Nanobody recognition of a bacterial ester cyclase

The site on this bacterial ester cyclase poses a mixed chemical problem. Aromatic and aliphatic side chains lie among arginines, carboxylates and loop backbone, so a binder must cover nonpolar surface while accommodating polar groups that cost energy to strip of water.

Target sequence: MQRSPLWLEYSLSGRKRGRSVTEDEAIEVARGIVACDNARDLEGYRALLWDDYHAEVNGAEGVTSGDAEADSLARYWRGFSDGYAAEELVVASGNIVTMRYRLTGTNDGEMEGRPATGRKIDVAGCTIFEVEEGRVRRVFRYLDVFTWLGQLGMLPADDT

Starting nanobody: EVQLVESGGGLVQPGGSLRLSCTASGMILRGFIVGWYRQAPGNQRELAATIANSGFTLYADSVKGRFTISRDKNTVYLQMNSLKPEDTAVYYCHLIRFIGSLVFSDYWGQGTQVTVSS

In silico complex, binder last:
């Protein structure tokens, strides 16, 4: 192929020619969410969410407000003080941003009544963000939940 | 607060069958990952079977092919066939709900005794 086909350029780079200013702005909001999480900036994180923010996680309803999302993130930070999200791929179509990332951390604190295990996580995730007026209105989050639960010792033992 | 009630345990001969049930009081199980743990005397509690909201199932090697987990709106079931003496344990219902994207809560039942002896 003399020049890359359009689909290949969109697929390989995550960002290429043809993205609008609106798409770049939406990506910046999604990146802002990740940056605030990694910096433990709860106030900044919350400011990037609408009051009526809504999360779907692995096909099921999660939290239904920006306050509840921020509270859940703070609880996650207590369980994983070194938790980190590494962006691997980001694409946008209008105000919809899709980001693939990798979550790492150590379960070094109590989480939801479960004592710290000292176990490490290293799991893939993908979040679709709906961005409106510079803030996230809704997400659809897909985590590799069986890897997560397995790494924390919550699944049947199969040591392969 | 979610309350879980297990039932269906009992005494059975080797090769027999039992069906365990776990009902969440006054609510439906949509959005939960549900499973059955078991604890034999002198052992640690171990996961026997789990079923995701999608219907995907995972089994411990020791029960594969003999146990089947299933669910409806407010109840999770464990069909246990070809029971062996080593299946003797207290069986606990366990529910996991993810809150937001990065935290989960879990809930335990009180347990139901399964005894497999000749």
């Amino acid at each position: 192929m003399q020049r890359s086909p359009l689909w290949l350029e969109y697929s390989l780079s995550g960002r290429k020619r043809g993205r609008s200013v609106t798409e770049d702005e939406a990506i910046e909001v999604a990146r802002g969410i990740v940056a605030c999480d990694n910096a433990r900036d709860l106030e900044g994180y919350r400011a990037l969410l609408w009051d009526d923010y809504h999360a779907e996680v692995n096909g099921a309803e999660g939290v239904t407000s920006g306050d509840a999302e921020a509270d859940s993130l703070a609880r996650y930070w207590r369980g994983f003080s070194d938790g980190y999200a590494a962006e691997e791929l980001v694409v946008a179509s209008g105000n919809i941003v899709t980001m693939r990332y990798r979550l790492t951390g150590t379960n070094d604190g109590e989480m939801e009544g479960r004592p710290a295990t000292g176990r490490k996580i290293d799991v893939a995730g993908c979040t679709i963000f709906e961005v409106e007026e510079g803030r996230v209105r809704r997400v659809f989050r897909y985590l590799d939940v069986f890897t997560w639960l397995g790494q924390l010792g919550m699944l049947p033992a199969d040591d392969t | 607060e979610v309350q879980l009630v297990e039932s269906g345990g009992g005494l059975v001969q080797p090769g027999g069958s039992l069906r365990l049930s776990c009902t969440a009081s006054g609510m439906i199980l949509r959005g939960f990952i549900v499973g059955w743990y078991r604890q034999a005397p002198g052992n640690q509690r171990e996961l026997a079977a789990t079923i995701a909201n999608s219907g995907f199932t995972l089994y411990a090697d020791s029960v594969k092919g003999r146990f089947t987990i299933s669910r409806d709106k407010n109840t999770v079931y464990l069909q246990m066939n070809s029971l062996k003496p080593e299946d003797t344990a207290v069986y606990y219902c366990h529910l996991i709900r993810f809150i937001g994207s990065l935290v989960f809560s879990d809930y335990w039942g009180q347990g139901t005794q399964v005894t497999v002896s000749s």

Residues are numbered sequentially along each chain, not by an antibody scheme. All structures and binding effects described here are predicted by computation, and none has been measured. Each step mutates the incumbent, the best design so far, which stays in place unless outperformed.

1. N53P+F98L+V103T outperforms the starting design in silico and becomes the incumbent. In CDR3, Leu98 keeps the phenylalanine's contacts with target Val57 and Val145 and adds Trp148. Thr103, shaped like valine but carrying a hydroxyl, hydrogen-bonds to target Ser72, while Pro53 in CDR2 only grazes the surface. The individual contributions are not separated here.

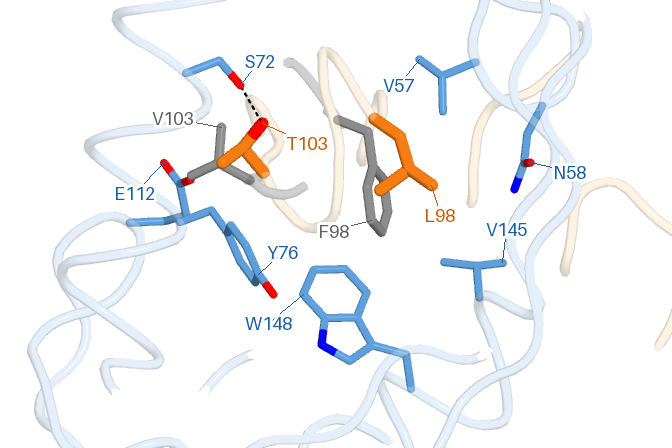
F98L and V103T, with old side chains in gray, new ones in orange, and target residues including Val57, Ser72 and Trp148 in blue. Each close-up shows one of several predicted models, with close polar atoms joined by dashes; the discussion ignores those that don't recur across predictions.

2. With I51W+L102W+T103Y, the modelled interface deteriorates. Trp51 finds no stable contact, Trp102 leaves target Leu103 and Trp148 and hydrogen-bonds to Glu69, and Tyr103 lacks the threonine's bond to target Ser72. The nanobody shifts and loses packing on target Leu155, suggesting that the added bulk does not fit the previous orientation.

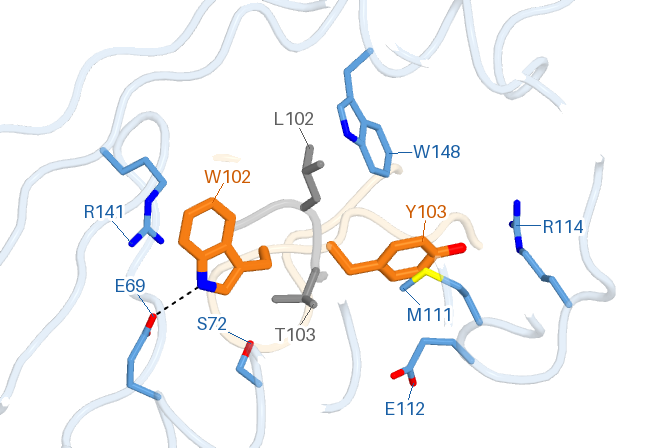
L102W and T103Y beside target Glu69, Ser72 and Trp148.

3. Y59H+G100S+S101G leaves in silico performance essentially unchanged and is not retained. His59 is as peripheral as the tyrosine was. Ser100 hydrogen-bonds to target Glu69 and Arg141, but Gly101 gives up packing on Arg141, and the binder's Phe104 loses its backbone bond to target Glu112. Gains and losses may cancel.

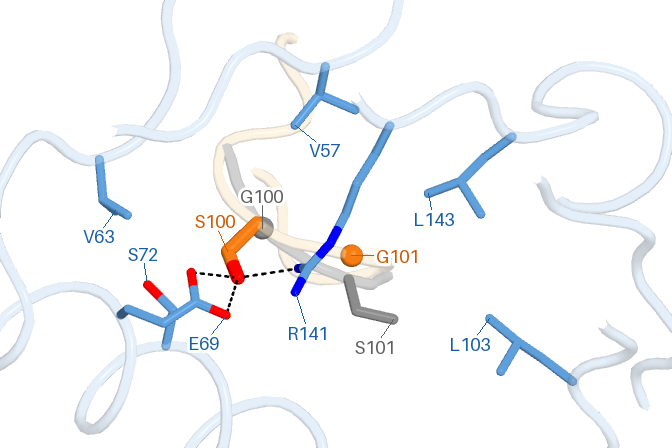
G100S and S101G near target Glu69 and Arg141.

4. The reversion L98F is computed to be unfavorable. Phenylalanine keeps the leucine's partners and adds target Leu143, yet the binder's Phe104 again loses its bond to target Glu112. The ring may displace the rest of CDR3. This isolated comparison supports Leu98 as a useful part of step 1.

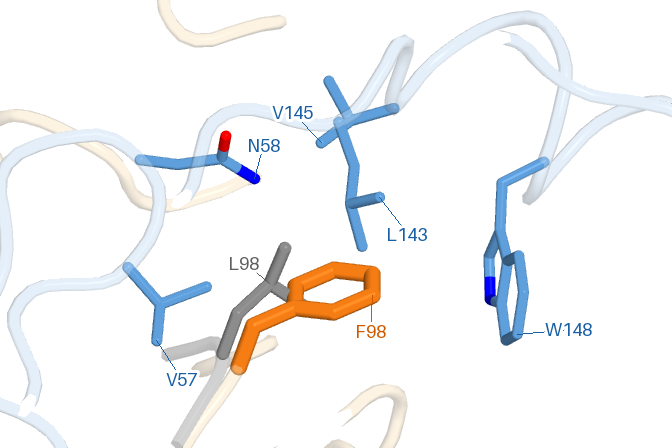
L98F among target Val57, Leu143, Val145 and Trp148.

5. T50I, in CDR2, underperforms in silico. Threonine lightly touches target Phe146, Leu155 and Pro156, whereas isoleucine brushes only Leu155. The binder's Ile33 and Leu58 also lose packing on target Leu149 and Phe146, respectively, so the larger side chain may disturb its neighbors.

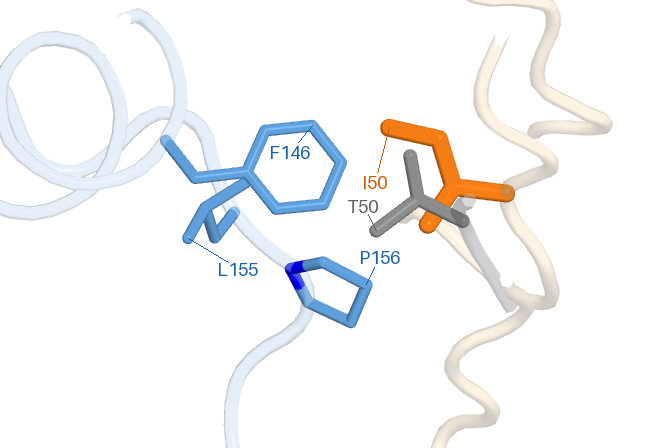
T50I near target Phe146, Leu155 and Pro156.

6. The modelled interface improves with F56R+S101L+S105D, which becomes the incumbent. Arg56 still packs on target Phe146 and adds a salt bridge to Asp158. Leu101 reaches beyond the serine's contact with target Arg141 to the hydrophobic Tyr76 and Leu103. Asp105 pairs with target Arg75, where serine had no steady partner. Each change is chemically complementary, but none can be credited alone.

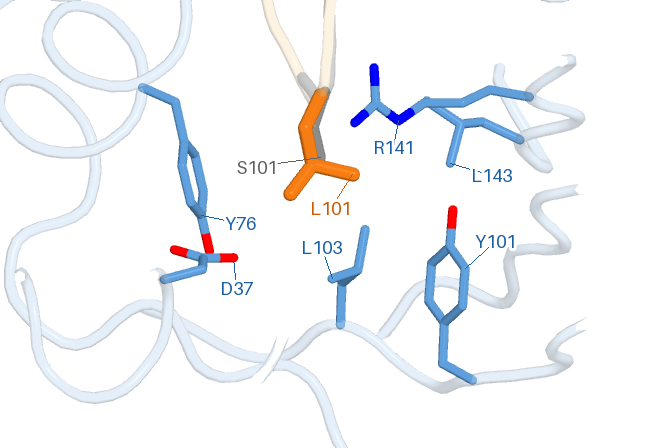
S101L beside target Tyr76, Leu103 and Arg141.

7. G31R, in CDR1, is computed to be unfavorable. Glycine lies lightly against the target from Val57 to Ala60. Arginine gains a hydrogen bond to the Gly59 backbone, while the binder's Thr50 loses packing on target Phe146. An exposed hydrogen bond may not repay the cost of accommodating a long side chain.

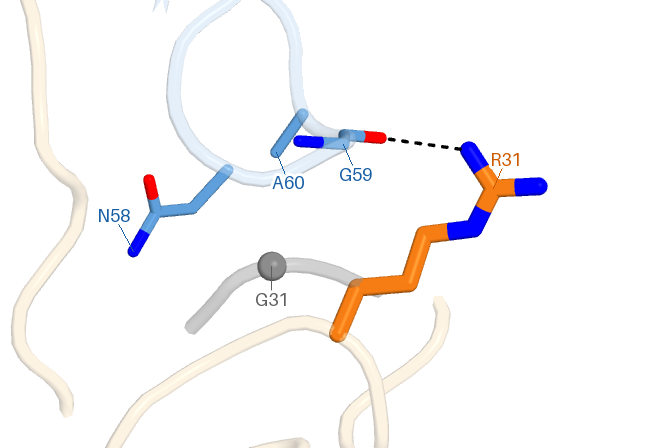
G31R beside target Asn58, Gly59 and Ala60.

8. R97F underperforms by a wide margin in silico. Arg97 in CDR3 hydrogen-bonds to the backbone of target Glu61, whereas phenylalanine merely packs against that residue. The ring has neither a donor nor a positive charge to offer this acidic strand, which plausibly explains the loss.

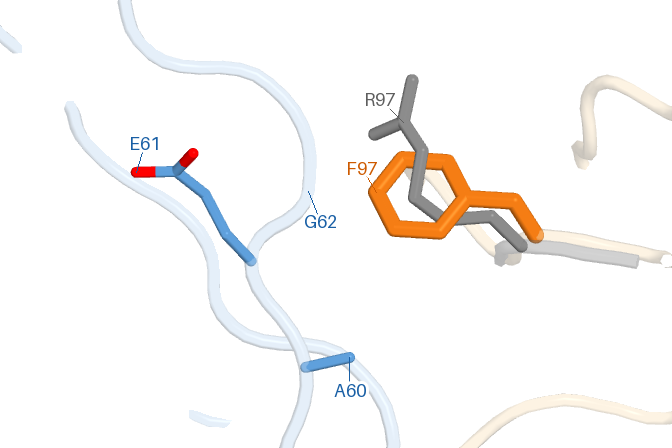
R97F against target Ala60, Glu61 and Gly62.

9. Under T50I+L102I+F104W, the modelled interface deteriorates sharply. Ile50 trades target Phe146 for Leu155, and Ile102 trades target Leu103 for Phe80. Trp104 preserves the phenylalanine's packing but loses the backbone bond to target Glu112, and the binder's Arg97 releases target Glu61. T50I was already unfavorable alone, so the share of the CDR3 mutations is uncertain.

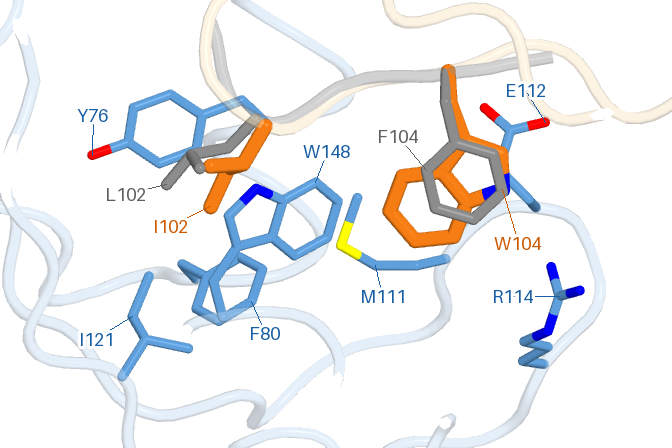
F104W and L102I among target Tyr76, Phe80, Glu112 and Trp148.

10. L58V is computed to be about neutral and is not carried forward. The shorter CDR2 side chain keeps target Phe146 and Pro156 while giving up Leu155 and Asp158, implying that the latter contacts contribute little.

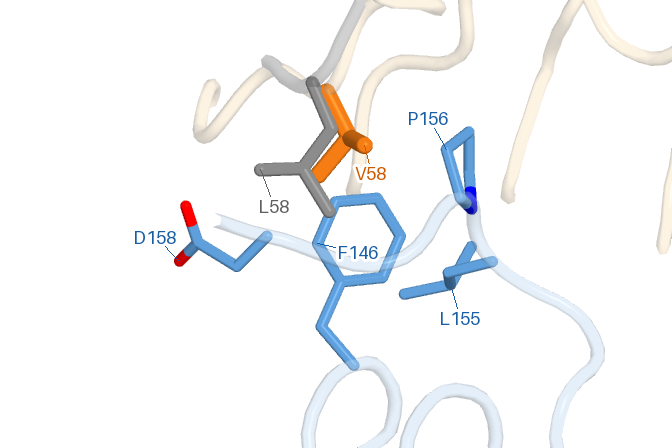
L58V near target Phe146, Leu155, Pro156 and Asp158.

11. A52L outperforms the incumbent in silico and replaces it. Alanine and leucine both pack on target Phe146, but leucine probably covers the ring more fully. Nearby in CDR2, Pro53 now packs on target Asn58 and Val145, and Thr50 moves from target Phe146 to Pro156. The benefit may therefore include a resettling of the loop.

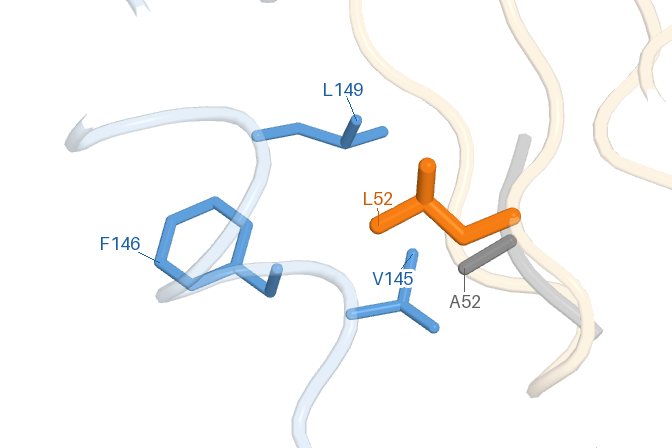
A52L beside target Val145, Phe146 and Leu149.

12. D106E leaves the modelled interface about as good as before, and the incumbent stands. Either carboxylate forms a salt bridge with target Arg114, although with glutamate the binder's Phe104 stops packing on that arginine. Charge appears to matter more here than length.

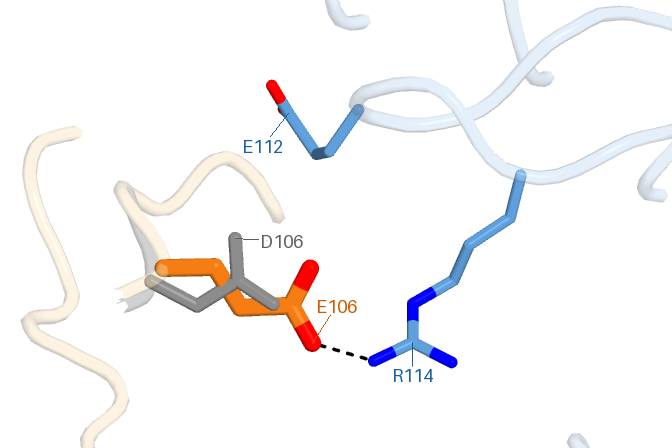
D106E near target Glu112 and Arg114.

13. F32W+L98I+F104K is computed to be strongly unfavorable. No reliable binding arrangement emerges, so the new contacts are unknown. In the incumbent, Phe32 rests on target Ala60, and Leu98 and Phe104 both pack on target Trp148. Placing a charged lysine beside that ring and target Arg114 is one possible cause.

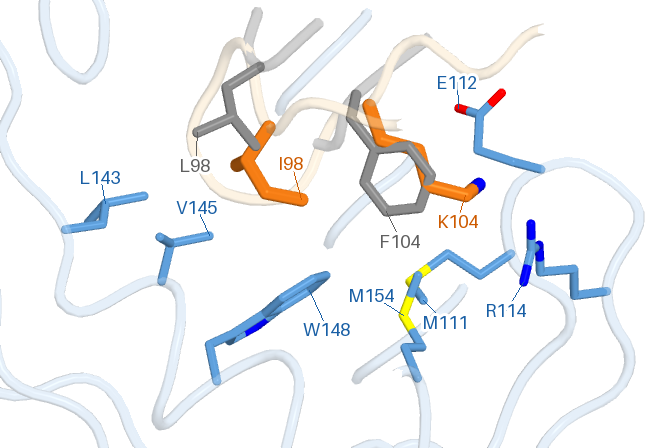
L98I and F104K with target Arg114, Val145 and Trp148.

14. I96L underperforms in silico. Both isomers make only marginal contact with target Met154, so their own interactions do not explain the result. The binder's Pro53 and Leu98 lose packing on target Asn58, hinting at an indirect effect from the base of CDR3.

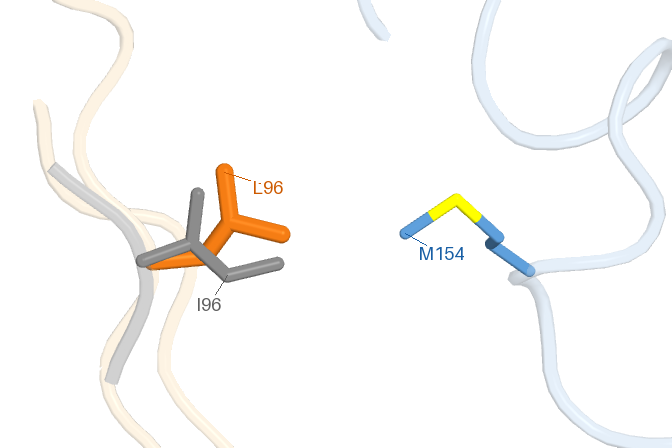
I96L near target Met154.

15. P53F+R56K+L102F causes a large deterioration of the modelled interface. Phe53 keeps the proline's partners, Lys56 loses target Phe146, and Phe102 exchanges target Tyr76 for Val123. In CDR1, Phe32 and Ile33 lose their packing on target Ala60, Val145 and Leu149. The new rings may prevent close seating, though no single mutation is isolated.

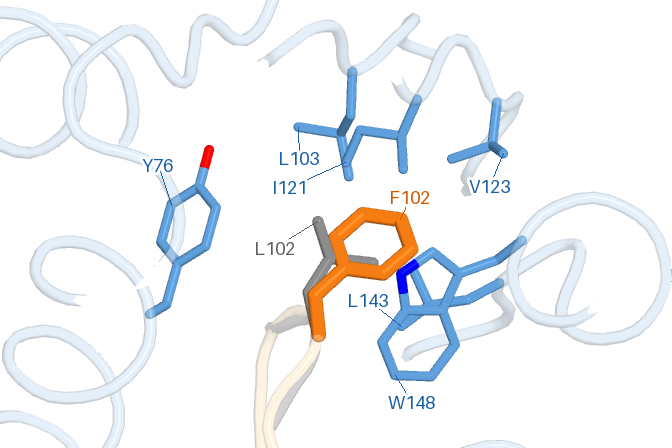
L102F among target Tyr76, Leu103, Val123 and Trp148.

16. I99D is computed to be highly unfavorable. Aspartate retains the isoleucine's packing on target Gly62 and Val63 and its backbone pairing with Val63, and it adds a salt bridge to Arg75. However, the binder's Asp61, Arg97 and Thr103 lose hydrogen bonds to target Ala157, Glu61 and Ser72, respectively. The new ion pair probably cannot offset these losses and the cost of desolvating a carboxylate.

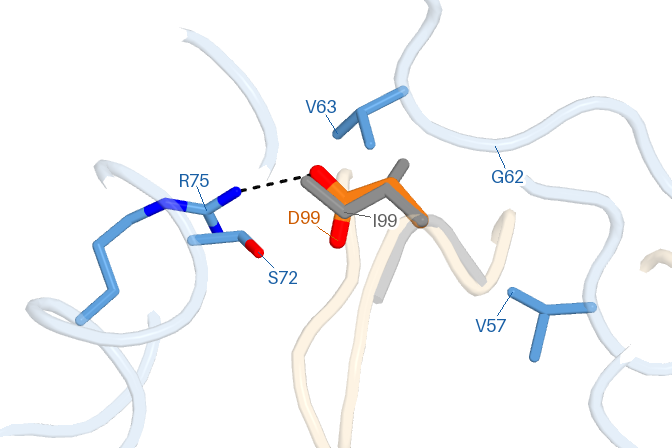
I99D beside target Gly62, Val63 and Arg75.

17. G31V+L102T+F104L falls far below the incumbent in silico. The complex is too uncertain for new contacts to be assigned. The mutations add bulk near target Gly59 and shrink the binder side chains that cover target Tyr76 and Trp148, and either change could weaken the fit.

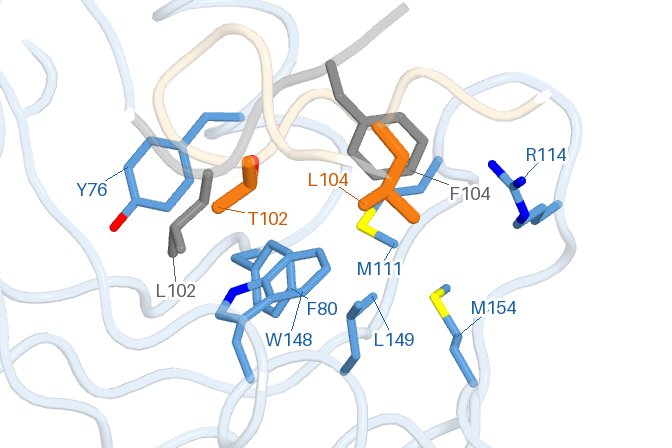
F104L and L102T with target Tyr76, Arg114 and Trp148.

18. R56S performs on a par with the incumbent in silico and is not adopted. Arg56, which in this background no longer bridges to target Asp158, packs on Phe146, while serine makes no lasting contact. Its dispensability here suggests that the gain in step 6 owes more to the binder's Leu101 or Asp105.

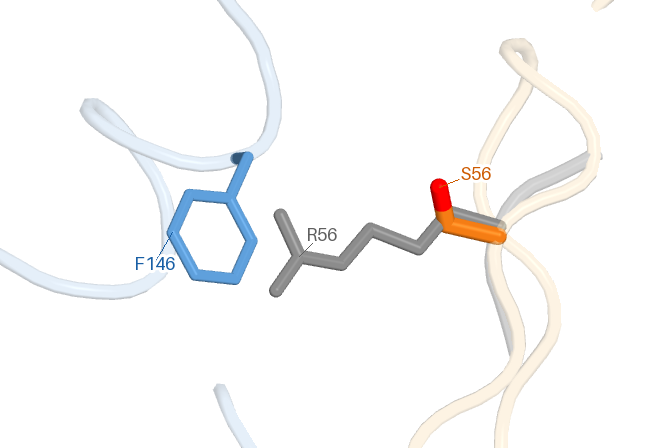
R56S near target Phe146.

The best design overall is that of step 11, carrying A52L+N53P+F56R+F98L+S101L+V103T+S105D. It greatly outperforms the starting nanobody in silico, and its interface is predicted with confidence.

Final nanobody: EVQLVESGGGLVQPGGSLRLSCTASGMILRGFIVGWYRQAPGNQRELAATILPSGRTLYADSVKGRFTISRDKNTVYLQMNSLKPEDTAVYYCHLIRLIGLLTFDDYWGQGTQVTVSS

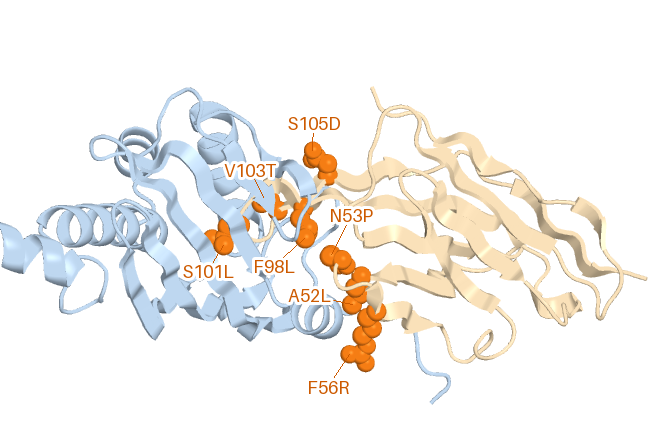
The final complex, with the target in pale blue, the binder in pale orange and side chains that differ from the start as orange spheres.

For this target, the predictions favor a hydrophobic CDR3 with well-placed polar groups. Binder leucines at 98, 101 and 102, together with Phe104, cover target Val57, Tyr76, Leu103 and Trp148, while the binder's Ile99 lies along target Val63. Of these, only positions 98 and 99 were tested singly. In CDR2, leucine at 52 is preferred to alanine against target Phe146. The favored polar arrangement places the binder's Arg97 at the target Glu61 backbone, the binder's Thr103 at target Ser72, and carboxylates at binder positions 105 and 106 opposite target Arg75 and Arg114. Binder positions 56 and 58 tolerate smaller residues.

The predictions argue against arginine at binder position 31, isoleucine at 50, leucine at 96, phenylalanine at 97 or 98, and aspartate at 99. Every combination that replaces the binder's Leu102 or Phe104 also fares worse, although other mutations share the blame. A new hydrogen bond or salt bridge appears worthwhile only when the surrounding fit is preserved.